Scientist: Which surface does this nanobody cover on its target, the heme-binding protein from Pseudomonadota?

The target sequence is: MITTDKRSLISVAAAQALIKEVVDHASGHNWKIAVVVVDPWGAVVAALRMDGVSAPVFDFAHDKAYTAGTLGTTTEAFQQRMASSDALRMGLVNRPRLCAWPGGLPLFSDGELVGGIGVSGAASDDDVTCAERARSALGLR

The starting nanobody is: QVQLQESGGGLVQAGGSLRLSCAVSGITISEYFNYWYRQAPGKQRELVAIIVNTDEIFYADSAKGRFTISRDNTKNTVYLQMDNLKPEDTAVYYCNAANLLEDYWGQGTQVTVSS

Predicted starting complex, target first:
């Protein structure tokens, strides 16, 4: 019987490159955002808060990354699942870290969940675009 | 004053090779992540390759097996060796040196691959 499990997780080098892709895109649009990259346990690997971005906006980026990285689903998909169930809606109101609005994406490498990324500070669709562009640029899914 | 200067672009036939150079002054490249990007007319700029400060390397799918990023710390220069070039590789190629605080771009060099 195998008594241990091996997991891959996003490296700090990849997290830094992801953040650069997000910040480059956001800066090109004059958006001020926060971005957070977490591992599959929700531990922060790297994060960046642009000047002028508030602490609550950073906390939203963190919650989006946490949700996506630990659950393996986009926060948009999680929102849709929540909207389909009164029990989930009622249960989630008491969960301090789970975030059910768009801007969080899981990071998969070769079919394995290796972390999550969350972006906040622009419009919801633009937050998603920042994260999607960065994920695609690094060959992650 | 930080400057990144690309060179080595030009016109090449399909199947040929080019070596791009990015000469850097004002910073020490081994302290930064070094990137190559390219942008074809009418397309978004796309990431091609990264060499990080610990010498680990990433290649985009379009570059794997054909392109090689490297650097020479004594010359403070980053290279992109491009082999088996295809017409879809035609683009302006940009080098970039960045960390979380600083982001420096070159002005670009044109690569044109004829069929």

Colleague: It covers a mostly helical patch, with target A13, Q16, K20, E21 and D24 along one stretch and A137 and L138 near the chain's end. Numbering runs sequentially along each chain, with no antibody scheme. All the structures and binding effects here are computed predictions, and none is a laboratory measurement. Each design is compared with the parent, meaning the best one so far.

Scientist: What does A98->D do, in the binder's CDR3?

Colleague: It comes out ahead in the prediction and becomes the parent. Alanine rests against target K20, and aspartate keeps that contact, while binder L100 now reaches K20 too. A negative charge near the lysine plausibly helps, although no salt bridge is modelled between them.

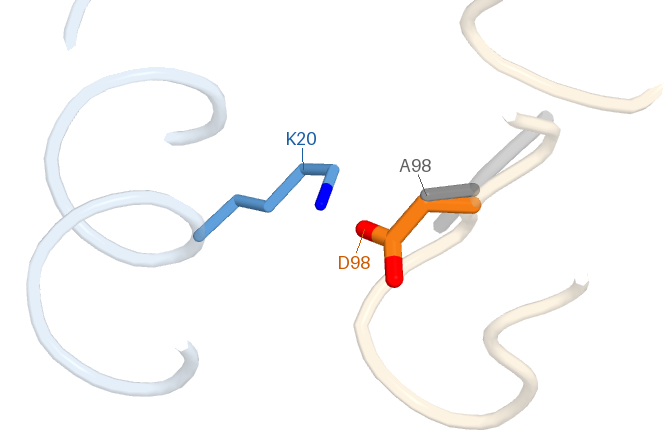
The A98->D swap beside target K20, with the old side chain gray, the new one orange and target residues blue. In every panel, a dashed line is a polar contact in that particular model; the text counts only contacts that most of the models share.

Scientist: And V52->T, in CDR2?

Colleague: Predicted binding is improved, so T52 is carried forward with D98. Both valine and threonine only graze target A13, so the contacts don't explain the gain. Threonine has a similar shape with a hydroxyl replacing a methyl, which may suit a position at the interface's edge.

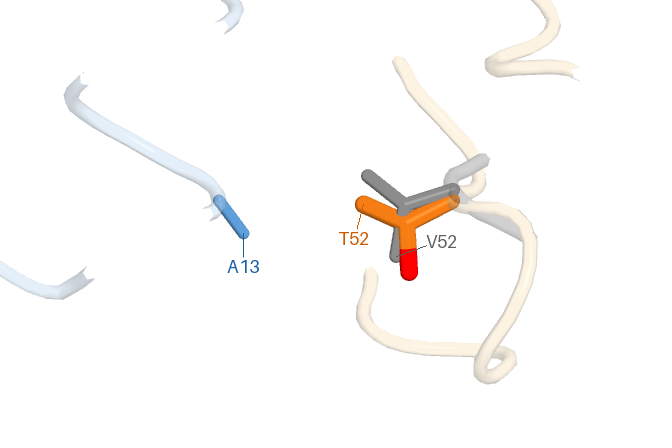
Binder V52->T shown with target A13.

Scientist: What about L100->D, in CDR3?

Colleague: That design falls far behind in the prediction. Leucine lies against target Q16, I19 and K20. Aspartate keeps Q16 and forms a hydrogen bond to it, but loses I19 and K20. The new bond apparently cannot make up for the lost nonpolar contact.

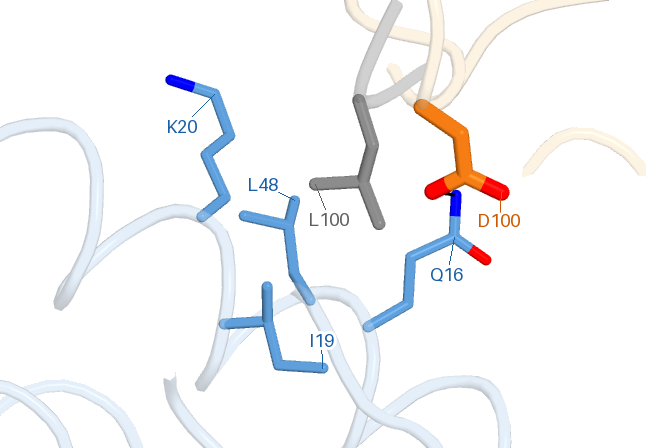
Binder L100->D with target Q16, I19, K20 and L48.

Scientist: How does N96->W fare, at the start of the same loop?

Colleague: Predicted binding is sharply reduced. The parent's asparagine just brushes target K20, and with tryptophan the nanobody cannot be placed reliably. The large ring may not fit there, but there are no dependable new contacts to confirm that.

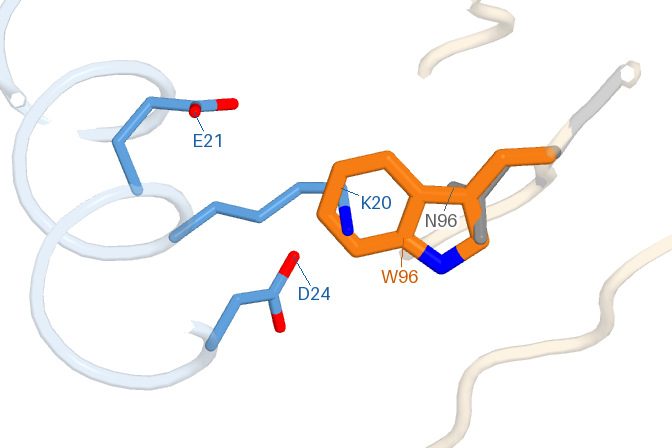
The N96->W variant laid onto the parent's pose, with target K20, E21 and D24.

Scientist: What happens with Y35->L, in CDR1?

Colleague: It comes out far behind in the prediction. Tyrosine presses against target K20, whereas the leucine design has no trustworthy bound arrangement. A broad aromatic ring may support lysine's long side chain in a way that the shorter, branched leucine cannot.

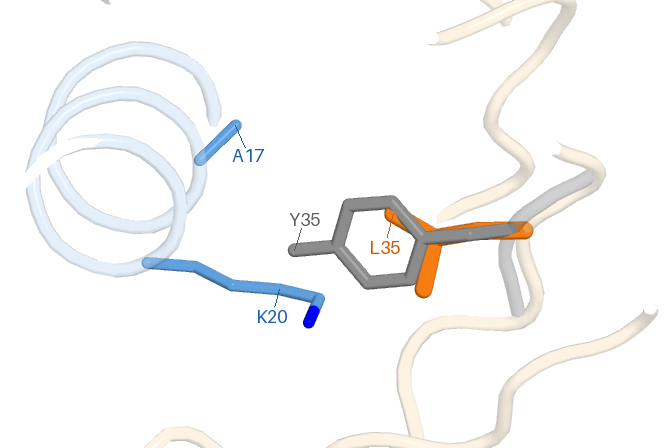
The Y35->L variant overlaid on the parent's pose, with target A17 and K20.

Scientist: And T52->F, back in CDR2?

Colleague: Predicted binding is greatly reduced, and T52 stays. Phenylalanine makes fuller contact with target A13, which threonine hardly reaches, so the contacts alone don't account for the loss. Perhaps the ring is too bulky for its surroundings. Touching more of the target does not guarantee a better design.

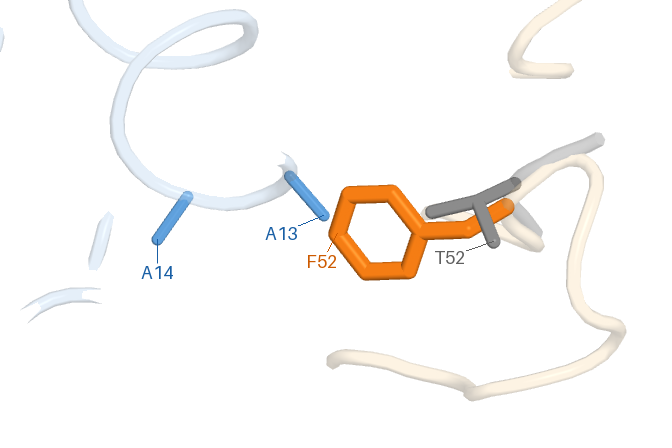
Binder T52->F beside target A13 and A14.

Scientist: What does L100->E give?

Colleague: A large reduction in predicted binding. Glutamate only skims target Q16 and gives up leucine's contacts with I19 and K20. Being longer than aspartate doesn't rescue it, which suggests that a carboxylate is a poor match for this partly nonpolar spot.

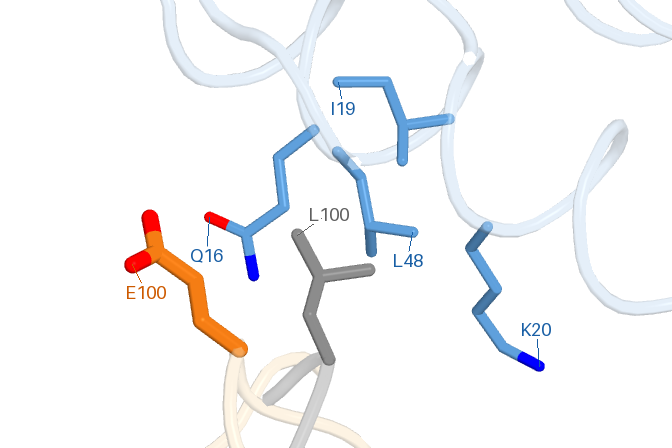
Binder L100->E with target Q16, I19, K20 and L48.

Scientist: How about F33->L, in CDR1?

Colleague: The prediction puts it far behind the parent. Leucine still meets target A13 and Q16, as phenylalanine does, but binder framework residue L47 loses its contact with target A137. Replacing the ring may shift how the whole nanobody sits.

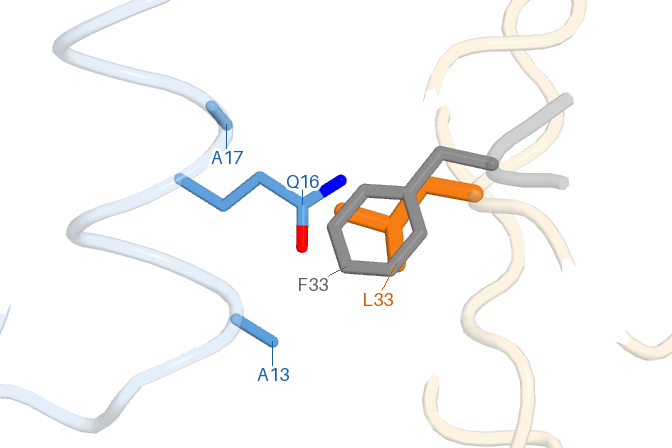
Binder F33->L with target A13, Q16 and A17.

Scientist: What comes of D103->N, in CDR3?

Colleague: Predicted binding is improved, and N103 joins T52 and D98 in the parent. Aspartate forms a salt bridge with target K20 but also sits near the negative charge of target D24. Asparagine gives up the bridge and hydrogen-bonds to D24. Binder Y37 also goes from leaning on K20 to hydrogen-bonding with it. Turning a repulsion into a polar bond seems to outweigh the lost bridge, perhaps because D98 already supplies a charge near the lysine.

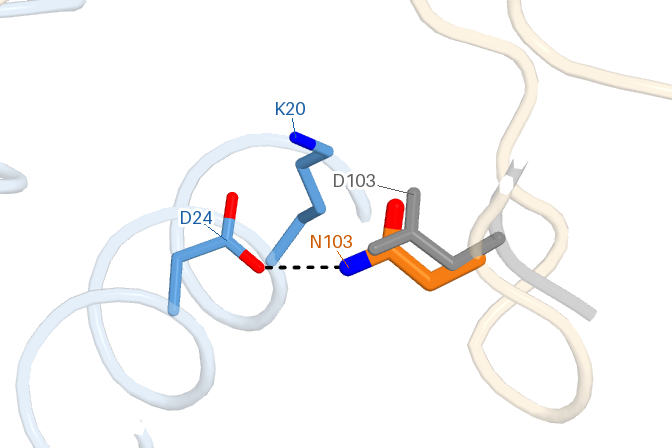
Binder D103->N with target K20 and D24.

Scientist: On that parent, what does D98->L do?

Colleague: It lands far behind in the prediction. Aspartate sits against target K20, while the leucine design finds no reliable placement. Losing the charge and adding bulk could both matter, but this swap doesn't separate them.

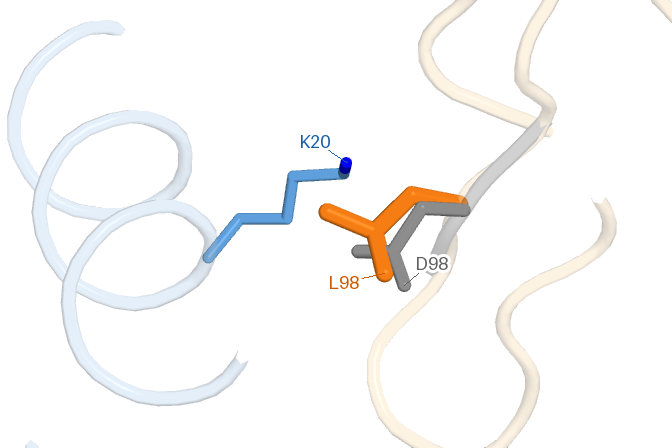
The D98->L variant laid onto the parent's pose, beside target K20.

Scientist: And D98->E, which keeps the charge?

Colleague: Predicted binding is greatly reduced. The modelled complex is too uncertain to say what replaces aspartate's contact with target K20. Negative charge alone is evidently not enough, and glutamate's extra methylene may be hard to accommodate.

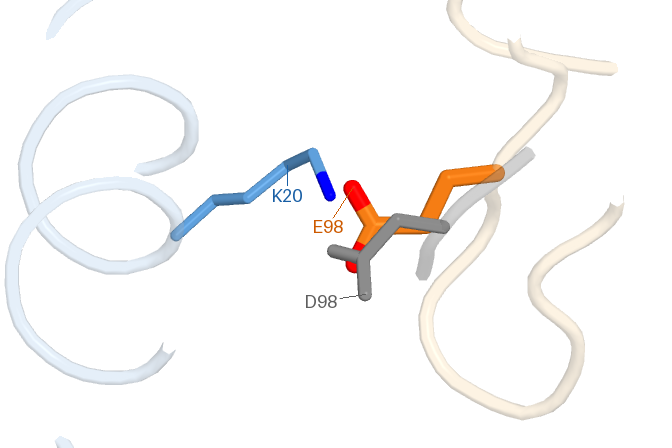
Binder D98->E beside target K20.

Scientist: What about D98->G?

Colleague: It comes out behind in the prediction, though less severely. Glycine loses the contact with target K20 and only grazes Q16. The lysine also loses the hydrogen bond it has with binder N96 in this parent, along with its contact with L100. Aspartate may therefore help organize the loop around K20.

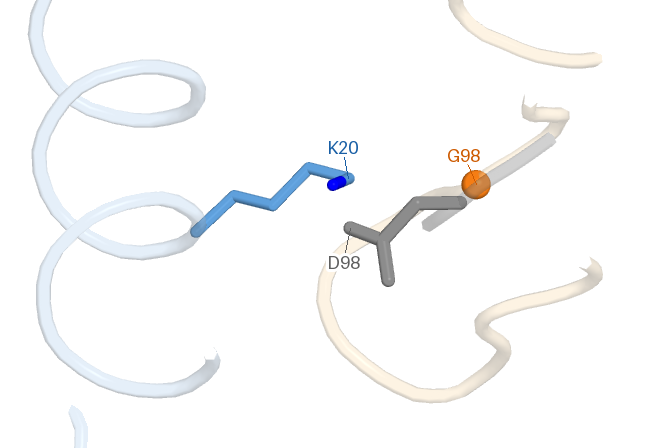
Binder D98->G beside target K20.

Scientist: How does L100->F do?

Colleague: Predicted binding drops a long way. Phenylalanine keeps target Q16 and I19 and reaches target L48, but loses leucine's contact with K20. Being hydrophobic seems insufficient here, and leucine's particular shape probably matters too.

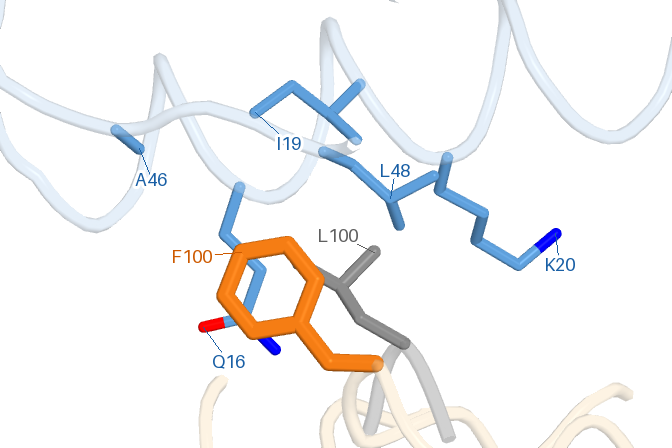
Binder L100->F with target Q16, I19, K20, A46 and L48.

Scientist: What does F33->L do now that the parent carries N103?

Colleague: Again it is far behind in the prediction. This time leucine keeps target Q16 but loses A13. Elsewhere, binder Y37 gains close contact with target K20 and the backbone of D98 hydrogen-bonds to Q16, while N96 loses its bond to K20. The interface appears to rearrange without recovering what the ring provides.

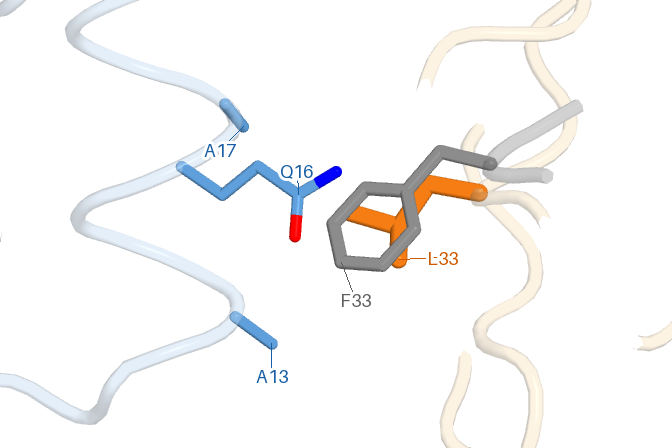
Binder F33->L with target A13, Q16 and A17.

Scientist: And D98->W?

Colleague: Predicted binding is reduced. Tryptophan still lies against target K20, but binder L100 comes away from Q16, I19 and K20, as though the ring displaces it. The setback is smaller than with leucine or glutamate, so size alone cannot explain the preferences at position 98.

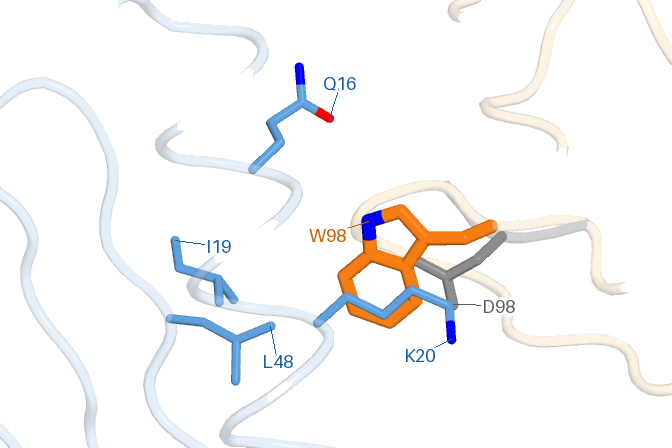
Binder D98->W with target Q16, I19, K20 and L48.

Scientist: What is the result for F33->N?

Colleague: It trails the parent by a wide margin in the prediction. Phenylalanine covers target A13 and Q16, and with asparagine no convincing complex emerges. A small polar amide is probably a poor substitute for that broad nonpolar face.

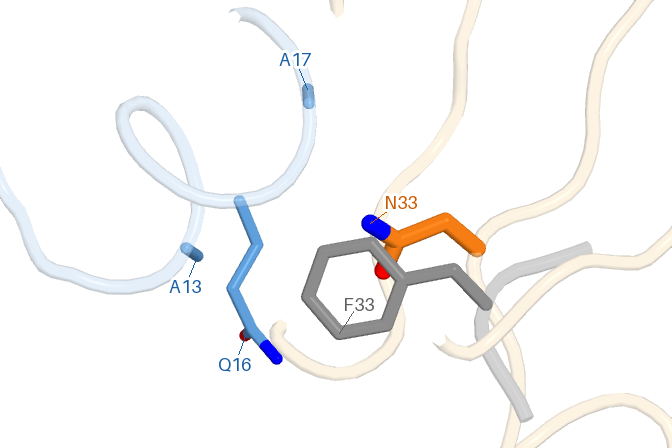
Binder F33->N with target A13, Q16 and A17.

Scientist: And for F33->I?

Colleague: Predicted binding is much reduced. Isoleucine holds on to target Q16 but no longer meets A13. Together with the leucine and asparagine designs, this suggests that the position depends on phenylalanine's reach and flat shape.

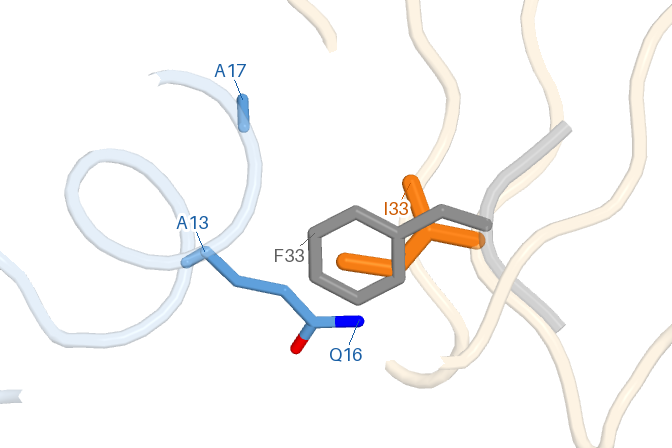
Binder F33->I with target A13, Q16 and A17.

Scientist: What does L100->V do?

Colleague: It falls far behind in the prediction. Valine touches target Q16 but loses I19 and K20. It is nonpolar like leucine but a carbon shorter, and presumably cannot span the same surface.

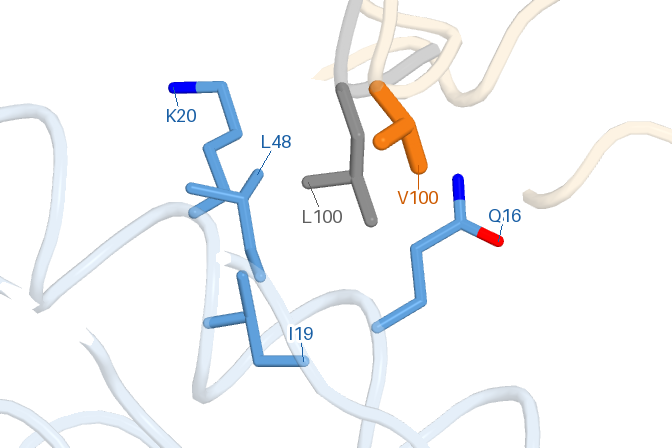
Binder L100->V with target Q16, I19, K20 and L48.

Scientist: Which design is best overall?

Colleague: The one carrying V52->T/A98->D/D103->N. It comes out far ahead of the starting nanobody in the prediction, and its interface is modelled with confidence.

Its sequence is: QVQLQESGGGLVQAGGSLRLSCAVSGITISEYFNYWYRQAPGKQRELVAIITNTDEIFYADSAKGRFTISRDNTKNTVYLQMDNLKPEDTAVYYCNADNLLENYWGQGTQVTVSS

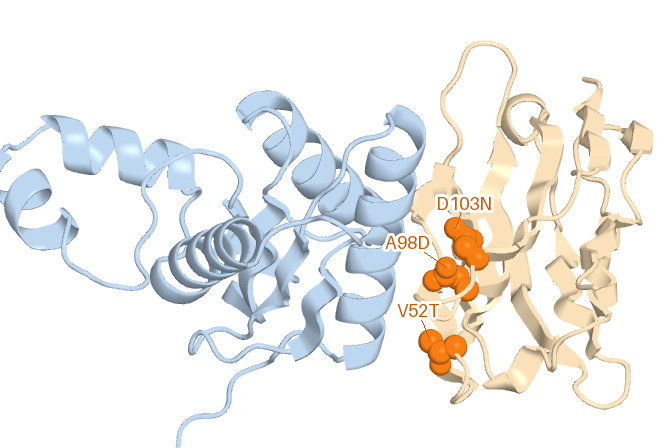
The whole final complex, with the target pale blue, the binder pale orange and the side chains that differ from the start as orange spheres.

Scientist: So what does this target want from a binder?

Colleague: The predictions favor surrounding target K20. Binder Y35, D98 and L100 lie against it, while Y37 and N96 hydrogen-bond to it. Aspartate is the best of the residues tried at 98, probably for its charge and short reach together. At 103, near target D24, a neutral amide is preferred to an acid, even at the cost of a salt bridge.

They also favor particular nonpolar shapes: phenylalanine at 33 over target A13 and Q16, and leucine at 100 across Q16, I19 and K20. Small, polar threonine does best at 52. Further out, binder Y37 hydrogen-bonds to target E21 and binder Q44 to target R133, while binder L47 and F58 cover target A137 and L138, though no swap tests those positions.

The predictions argue against large rings at 52 or 96, against replacing the rings at 33 or 35 with smaller side chains, and against an acid, a shorter branch or a ring at 100. At 98, even the small step from aspartate to glutamate is one to avoid.